# Fitting a helical minibinder to a bacterial tRNA/rRNA methyltransferase

A protein surface that mixes nonpolar side chains, charges and exposed backbone poses a problem of compromise. Covering its hydrocarbon is favorable, but any polar group covered along with it gives up water and needs a new partner. The site considered here is such a surface, on a bacterial protein annotated as a tRNA/rRNA methyltransferase, and the sequence shown may be just one domain of it.

Target sequence: MSYFVYIILCDNNRYYVGHTNNLESRFSRHLQKTGAKFTAQNKPIKILWQQEFNSEIEAIKREKQIKGWTKAKKEKLINKIWD

Starting binder, 94 residues: SRVRRRIRRLRRRFLRSSPAARRKARRRIRRLRRALERGDEEALSAQARAVLASDLGSPEAQFLFYLVELAQQAQERSPELRQAFIEILRRAEQ

In silico complex, binder last:
Amino acid sequence: MSYFVYIILCDNNRYYVGHTNNLESRFSRHLQKTGAKFTAQNKPIKILWQQEFNSEIEAIKREKQIKGWTKAKKEKLINKIWD
Amino acid sequence: SRVRRRIRRLRRRFLRSSPAARRKARRRIRRLRRALERGDEEALSAQARAVLASDLGSPEAQFLFYLVELAQQAQERSPELRQAFIEILRRAEQ
């Protein structure tokens, strides 16, 4: 089973950090169901980064680590995607 | 490269999906390619929102998630990378 940690840019100019596969996939679907009320404030506009894990525990640890970073530190990670 | 290997790996998983799921995903890849060809930032964002609203546990959504990430990065980085990725998307929609 694969788990992903990701960073997205939203239209409030903030980075959202999350992970996939179980609760986060369901959470994203719930946001979609209520998204019409929040699209002006929290609408995703770019997928900036992802990382794959074989363990949900490791994905959650990575997610929490990245959430604690400054925007500048997140940007350093994002800029390493291409070579 | 690491990017190409990852695209191939995610594509292999995606190809094991049902014919209907594969056809739907290929239509989204085509829309992504056309958006990138036009430099259409809003169309690229719409593709990002569509994949984020899908079942991210599915192989087709994971493949599209990565392709959208790469397309948006390619658009920002350089015209050369953008053109190279358009060709990657053209092959992927096969």

All structures and binding effects described here come from a predictive model's assessment of the interface, and none is measured.

In the starting complex, binder helices 3 and 4 lie against the target strand running from Ile45 to Gln50. Helix 1 offers arginines to target Glu52, and residues from helices 1, 4 and 5 gather around target Trp82. Each mutant is compared with the parent sequence, meaning the best design up to that point. Replacements are always made in the binder.

## 1. Ser45 to Trp and Asp55 to Gln

Under Ser45 to Trp and Asp55 to Gln, the interface is predicted to become much weaker. In the parent sequence, Ser45 of helix 3 lies against target Ile45 and hydrogen-bonds to its backbone, while the loop residue Asp55 only grazes target Ser25. The mutant has no reliably placed complex. An indole may be too bulky for the serine's position, but the two effects cannot be separated.

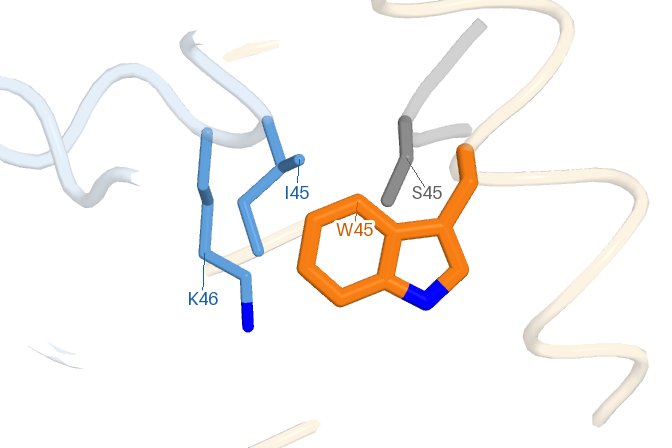
Ser45 to Trp beside target Ile45 and Lys46, with the old side chain gray, the new one orange and target residues blue. Throughout, dashed lines are the polar contacts of just the one model drawn; the text goes by what most predictions agree on, which may be fewer bonds.

## 2. Glu76 to Lys

The calculations indicate that Glu76 to Lys disfavors complex formation. Glu76, on helix 4, forms a salt bridge with target Lys46. The mutant's binding geometry is uncertain, but reversing the charge would turn that attraction into repulsion, a likely reason for the loss.

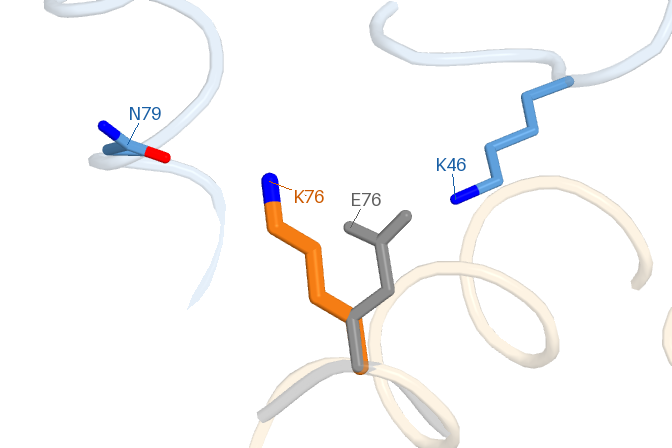
Glu76 to Lys near target Lys46 and Asn79.

## 3. Phe65 to Leu

Phe65 to Leu leaves a much weaker binder, by prediction. The ring of Phe65, on helix 4, rests against target Tyr6, Ile47 and Gln50. Leucine is also nonpolar but covers less area, and among the present neighbors that may be too little. The model cannot place the mutant with confidence, so this remains an inference.

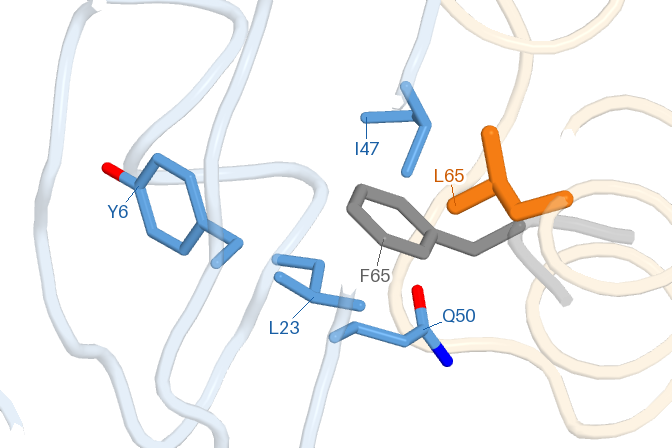
Phe65 to Leu among target Tyr6, Leu23, Ile47 and Gln50.

## 4. Glu69 to Asp

The Glu69 to Asp mutant should bind far less avidly than the parent sequence. Glu69, in the middle of helix 4, lies across target Ile47, Leu48 and Trp49 and hydrogen-bonds to both the backbone and side chain of target Gln50. No dependable complex emerges with aspartate. Being one methylene shorter, it probably retains the cost of burying a charge while offering less packing and less reach to polar partners.

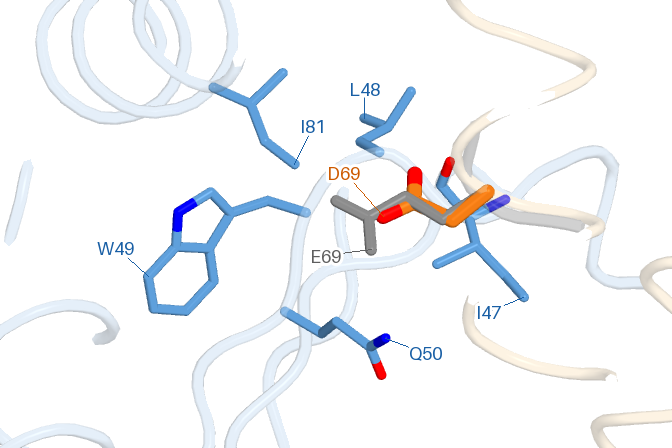
Glu69 to Asp beside target Ile47, Leu48, Trp49, Gln50 and Ile81.

## 5. Arg6 to Lys and Val68 to Tyr

With Arg6 to Lys and Val68 to Tyr, the modelled interface becomes much weaker. Arg6 of helix 1 packs against target Gln50 and hydrogen-bonds to it, and Val68 of helix 4 touches target Ile47. The mutant's orientation is unresolved. Lysine has fewer hydrogen-bond donors than arginine, and tyrosine needs far more room than valine, so either could be responsible.

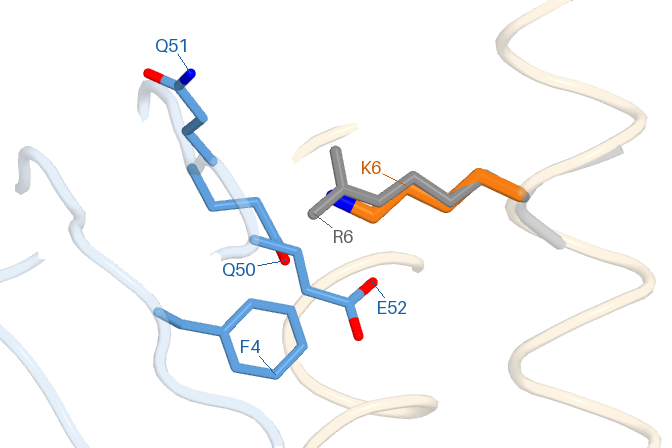
Arg6 to Lys, with the mutant laid onto the parent's pose, near target Phe4, Gln50, Gln51 and Glu52.

## 6. Val68 to Ile and Glu69 to Asp

The calculations indicate that Val68 to Ile with Glu69 to Asp strongly disfavors complex formation. Both parent residues touch target Ile47, and again the mutant finds no convincing arrangement. Asp69 alone causes a large loss in mutant 4, so we learn only that the extra methylene at position 68 does not rescue it.

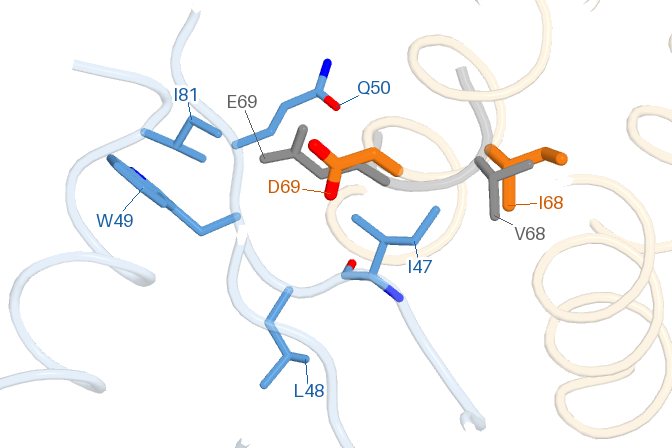
Val68 to Ile and Glu69 to Asp along target Ile47 to Gln50, with Ile81.

## 7. Glu69 to Ile

Glu69 to Ile makes the design a much stronger predicted binder. Isoleucine gives up the hydrogen bonds to target Gln50, yet packs along target Ile47, Leu48, Trp49 and Gln50 and also reaches target Ile81. Elsewhere, binder Leu52 gains target Phe27 and Ile47, Gln73 bonds to the backbone of target Ile78, and Leu56 leaves target Thr20.

Together with the aspartate result, this suggests an essentially hydrophobic site, where glutamate's hydrogen bonds do not repay the cost of stripping water from its charge. The mutant becomes the parent sequence.

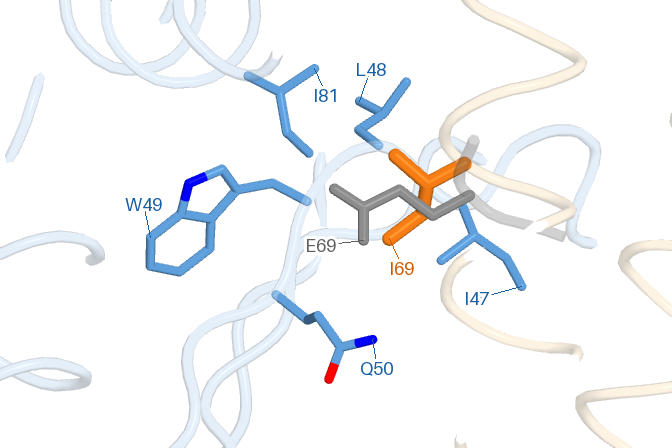
Glu69 to Ile beside target Ile47, Leu48, Trp49, Gln50 and Ile81.

## 8. Ser58 to Arg and Gln72 to Asp

The mutant carrying Ser58 to Arg and Gln72 to Asp should bind far less avidly than the parent sequence. Ser58, in a loop, has no persistent target contact, whereas Gln72 of helix 4 hydrogen-bonds to the backbone of target Ile45 and Ile47 and leans on target Lys46. The mutant cannot be docked reliably. Suspicion falls on aspartate, which is shorter and cannot donate hydrogen bonds, although Arg58 may contribute.

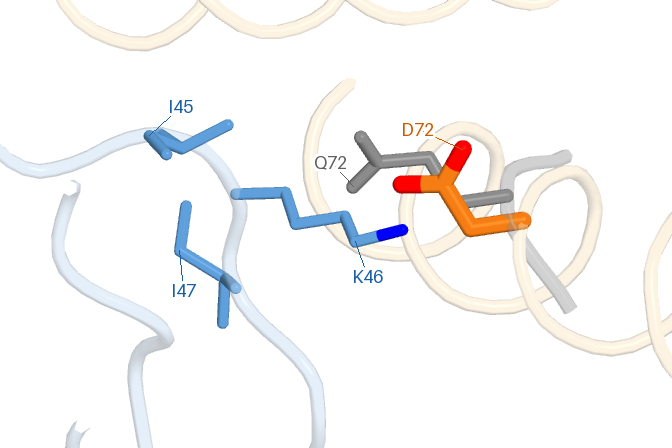
Gln72 to Asp beside target Ile45, Lys46 and Ile47.

## 9. Gln72 to His

Under Gln72 to His, the interface is expected to weaken. Histidine still rests on target Lys46 but loses glutamine's backbone hydrogen bonds. The bonds from binder Arg6 to target Gln50 and from binder Gln73 to target Leu48 also disappear, as does the packing of Phe65 on target Gln50. A flexible amide, donating and accepting at once, apparently matches the strand edge better than a rigid ring.

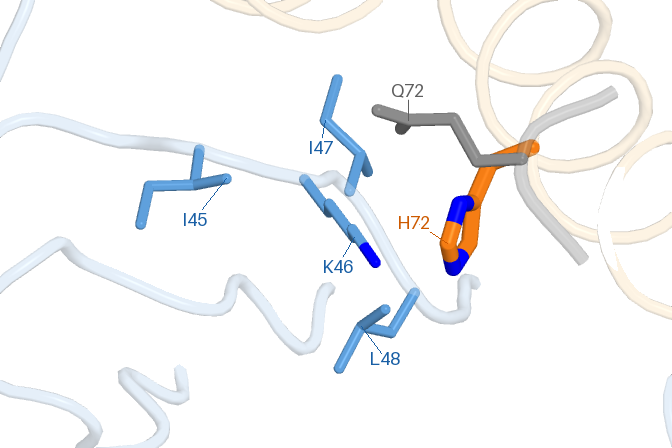
Gln72 to His beside target Ile45, Lys46, Ile47 and Leu48.

## 10. Phe65 to Leu

The calculations indicate that Phe65 to Leu favors complex formation in this parent sequence. Phenylalanine here touches target Phe27, Ile47 and Gln50, while leucine settles against target Tyr6 and Ile47. Binder Glu41 gains a salt bridge to target Lys46 and Glu76 packs against the same lysine, although Arg6 loses its bond to target Gln50.

This mutant differs from mutant 3 only at position 69, about one helical turn away. Perhaps Ile69 anchors the helix well enough for a smaller neighbor to fit to advantage. A replacement's value can thus reverse with its background. Leu65 is carried forward.

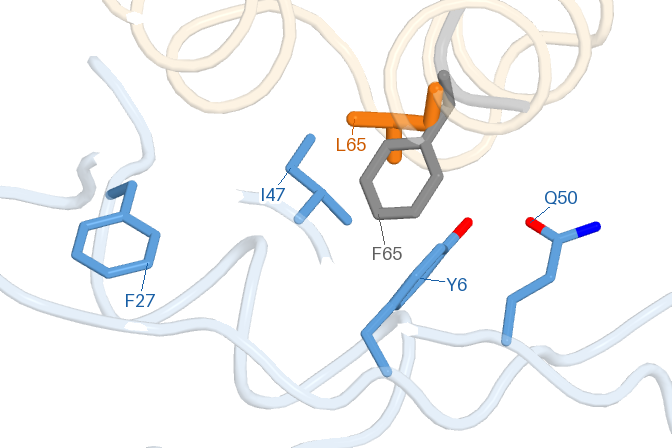
Phe65 to Leu among target Tyr6, Phe27, Ile47 and Gln50.

## 11. Leu56 to Tyr and Leu81 to Glu

Leu56 to Tyr with Leu81 to Glu leaves a much weaker binder in the model. Loop position 56 trades target Leu23 for target Phe4, Thr20 and Phe27 and a hydrogen bond to target Gln50. Nearby binder residues gain backbone hydrogen bonds, but Leu65 loses target Tyr6 and Arg49 loses its bond to target Pro44. On helix 5, Leu81 packs against target Trp82, whereas glutamate makes no lasting contact.

Either the rearrangement around tyrosine or the lost nonpolar cover on the tryptophan could explain the result. New contacts do not guarantee a better interface.

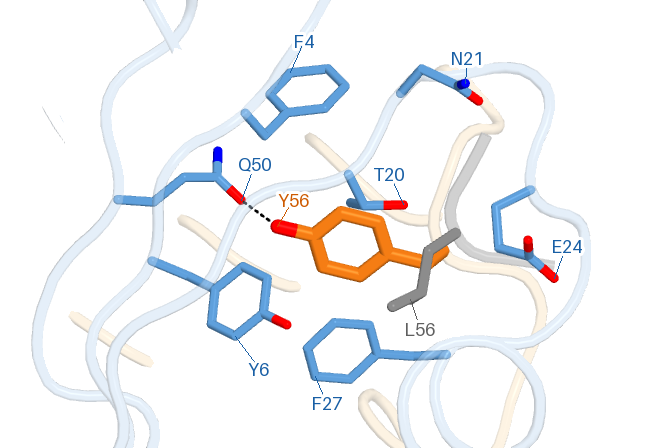
Leu56 to Tyr near target Phe4, Tyr6, Thr20, Phe27 and Gln50.

## 12. Ala84 to Arg

The Ala84 to Arg mutant should bind about as well as the parent sequence. Neither side chain at this helix 5 position makes steady contact with the target, which probably explains the indifference. The salt bridge from binder Glu41 to target Lys46 disappears without evident cost. The parent sequence stands.

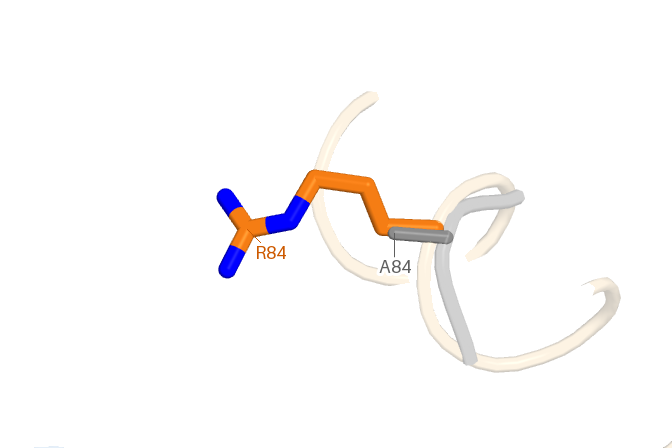
Ala84 to Arg, with no target residue close enough to be drawn.

## 13. Ala84 to Arg and Phe85 to Met

Under Ala84 to Arg and Phe85 to Met, the interface is predicted to become stronger. Methionine keeps phenylalanine's contact with target Trp82, and Arg84 now reaches that residue too. Binder Ala74 and Ile88 join the packing, and the backbone of Leu70 gains a hydrogen bond to the tryptophan.

Flexible methionine may let the indole settle more deeply between helices 4 and 5. Since Arg84 alone is neutral, the gain appears to need Met85, but whether methionine suffices is untested. Both replacements enter the parent sequence.

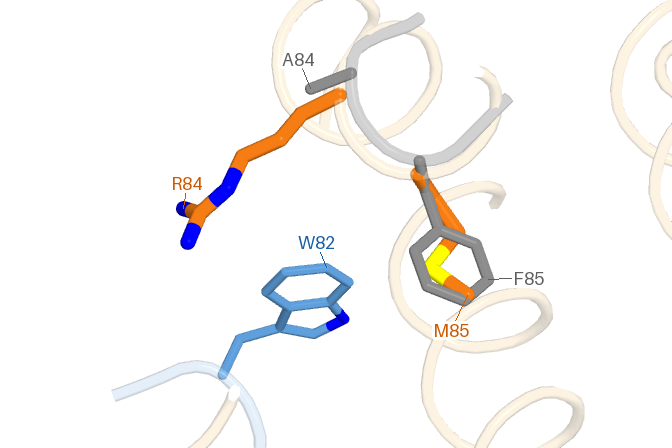
Ala84 to Arg and Phe85 to Met around target Trp82.

## 14. Gln73 to Arg

The calculations indicate that Gln73 to Arg is roughly neutral toward complex formation. Gln73, on helix 4, hydrogen-bonds to the backbone of target Leu48 and Ile78 and touches target Ile81. Arginine loses those bonds but lies against both isoleucines. Binder Gly57 gains a backbone hydrogen bond to target Glu24, while Leu65 loses target Ile47 and Arg77 slips off target Trp82. Gains and losses seem to cancel, and glutamine stays.

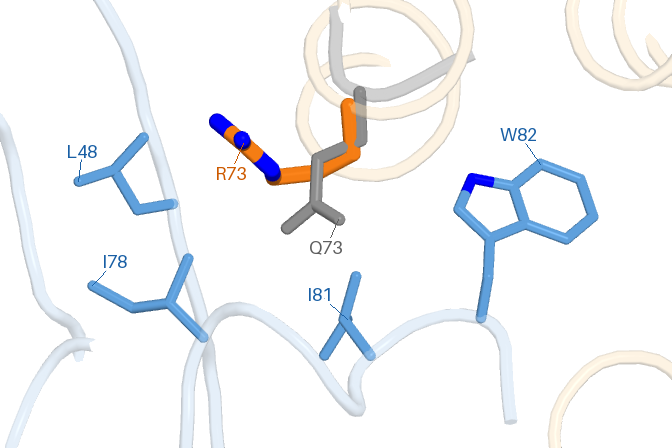
Gln73 to Arg among target Leu48, Ile78, Ile81 and Trp82.

## 15. Ala48 to Ser and Leu52 to Ile

Ala48 to Ser with Leu52 to Ile leaves a far weaker predicted binder. On helix 3, Ala48 sits against target Ile47, which serine only brushes. Leu52 reaches target Ile8, Phe27, Pro44 and Ile47, whereas isoleucine loses the first two and shifts toward target Lys46. Binder Ser45 also lets go of target Ile45. Added polarity and branching close to the backbone may each unseat the helix, and this pair cannot distinguish them.

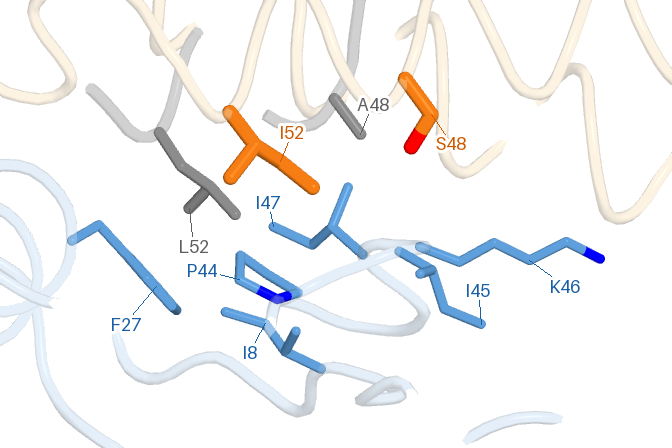
Ala48 to Ser and Leu52 to Ile near target Ile8, Phe27, Pro44 and Ile47.

## 16. Glu76 to Asp

The Glu76 to Asp mutant should bind much as the parent sequence does. Aspartate keeps the salt bridge to target Lys46, though it no longer packs against that lysine, and binder Arg77 loses contact with target Trp82. Read with mutant 2, this suggests that charge matters more than length here. Glutamate is retained.

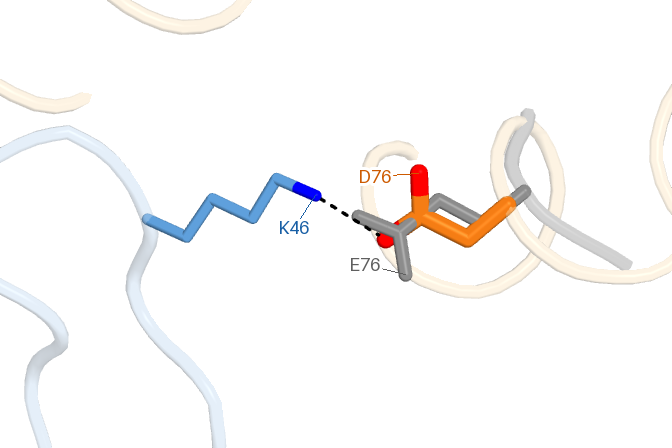
Glu76 to Asp beside target Lys46.

## 17. Leu70 to Asp

Under Leu70 to Asp, the computed interface becomes much weaker. Leu70, on helix 4, packs against target Trp82 and hydrogen-bonds to it through the backbone. The mutant yields no trustworthy complex. Aspartate has the same backbone groups, so the likelier cause is a carboxylate, which is also a poor helix former, entering the tryptophan's nonpolar surroundings.

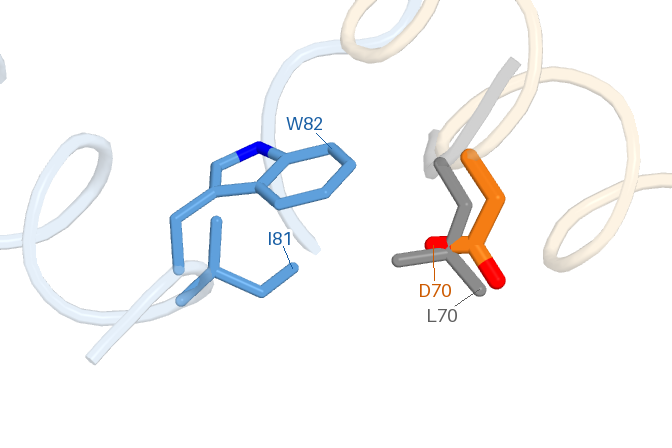
Leu70 to Asp near target Ile81 and Trp82.

## What the target asks of a binder

The best design is mutant 13, which carries Phe65 to Leu, Glu69 to Ile, Ala84 to Arg and Phe85 to Met. It is predicted to bind far better than the starting design, through a confidently modelled interface.

Final binder: SRVRRRIRRLRRRFLRSSPAARRKARRRIRRLRRALERGDEEALSAQARAVLASDLGSPEAQFLLYLVILAQQAQERSPELRQRMIEILRRAEQ

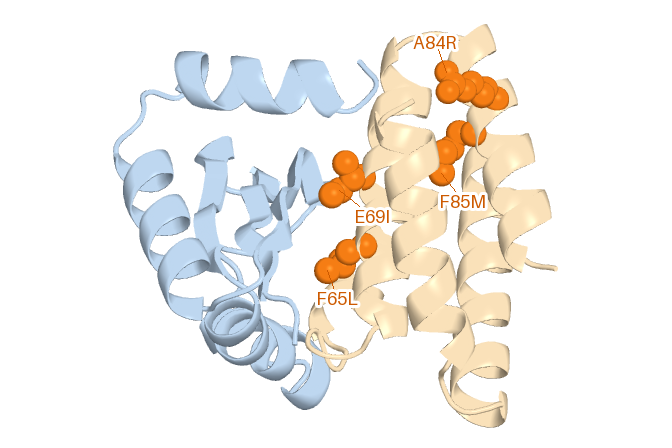
The whole final complex, with the target pale blue, the binder pale orange and side chains that differ from the start as orange spheres.

The predictions favor nonpolar cover for two regions of the target. Along the strand around target Ile47, binder position 69 does best with isoleucine, and leucine suits position 65 once Ile69 is present. Ala48 and Leu52 extend this surface. Around target Trp82, the model favors Leu70 and the pairing of Arg84 with Met85, with Leu81 adding to the enclosure.

Polar groups are favored where they meet a definite partner. Position 72 prefers glutamine against the backbone of target Ile45 and Ile47, and position 76 takes either acidic residue opposite target Lys46. Position 73 accepts glutamine or arginine. Binder Arg9 and Arg13 pair with target Glu52, although their contribution is untested.

The predictions argue against carboxylates at positions 69 and 70, lysine at 76 and histidine at 72. Less certainly, because the evidence comes from double mutants, they discourage large aromatic side chains at 45, 56 and 68, acids at 72 and 81, and disturbance of Ala48 and Leu52.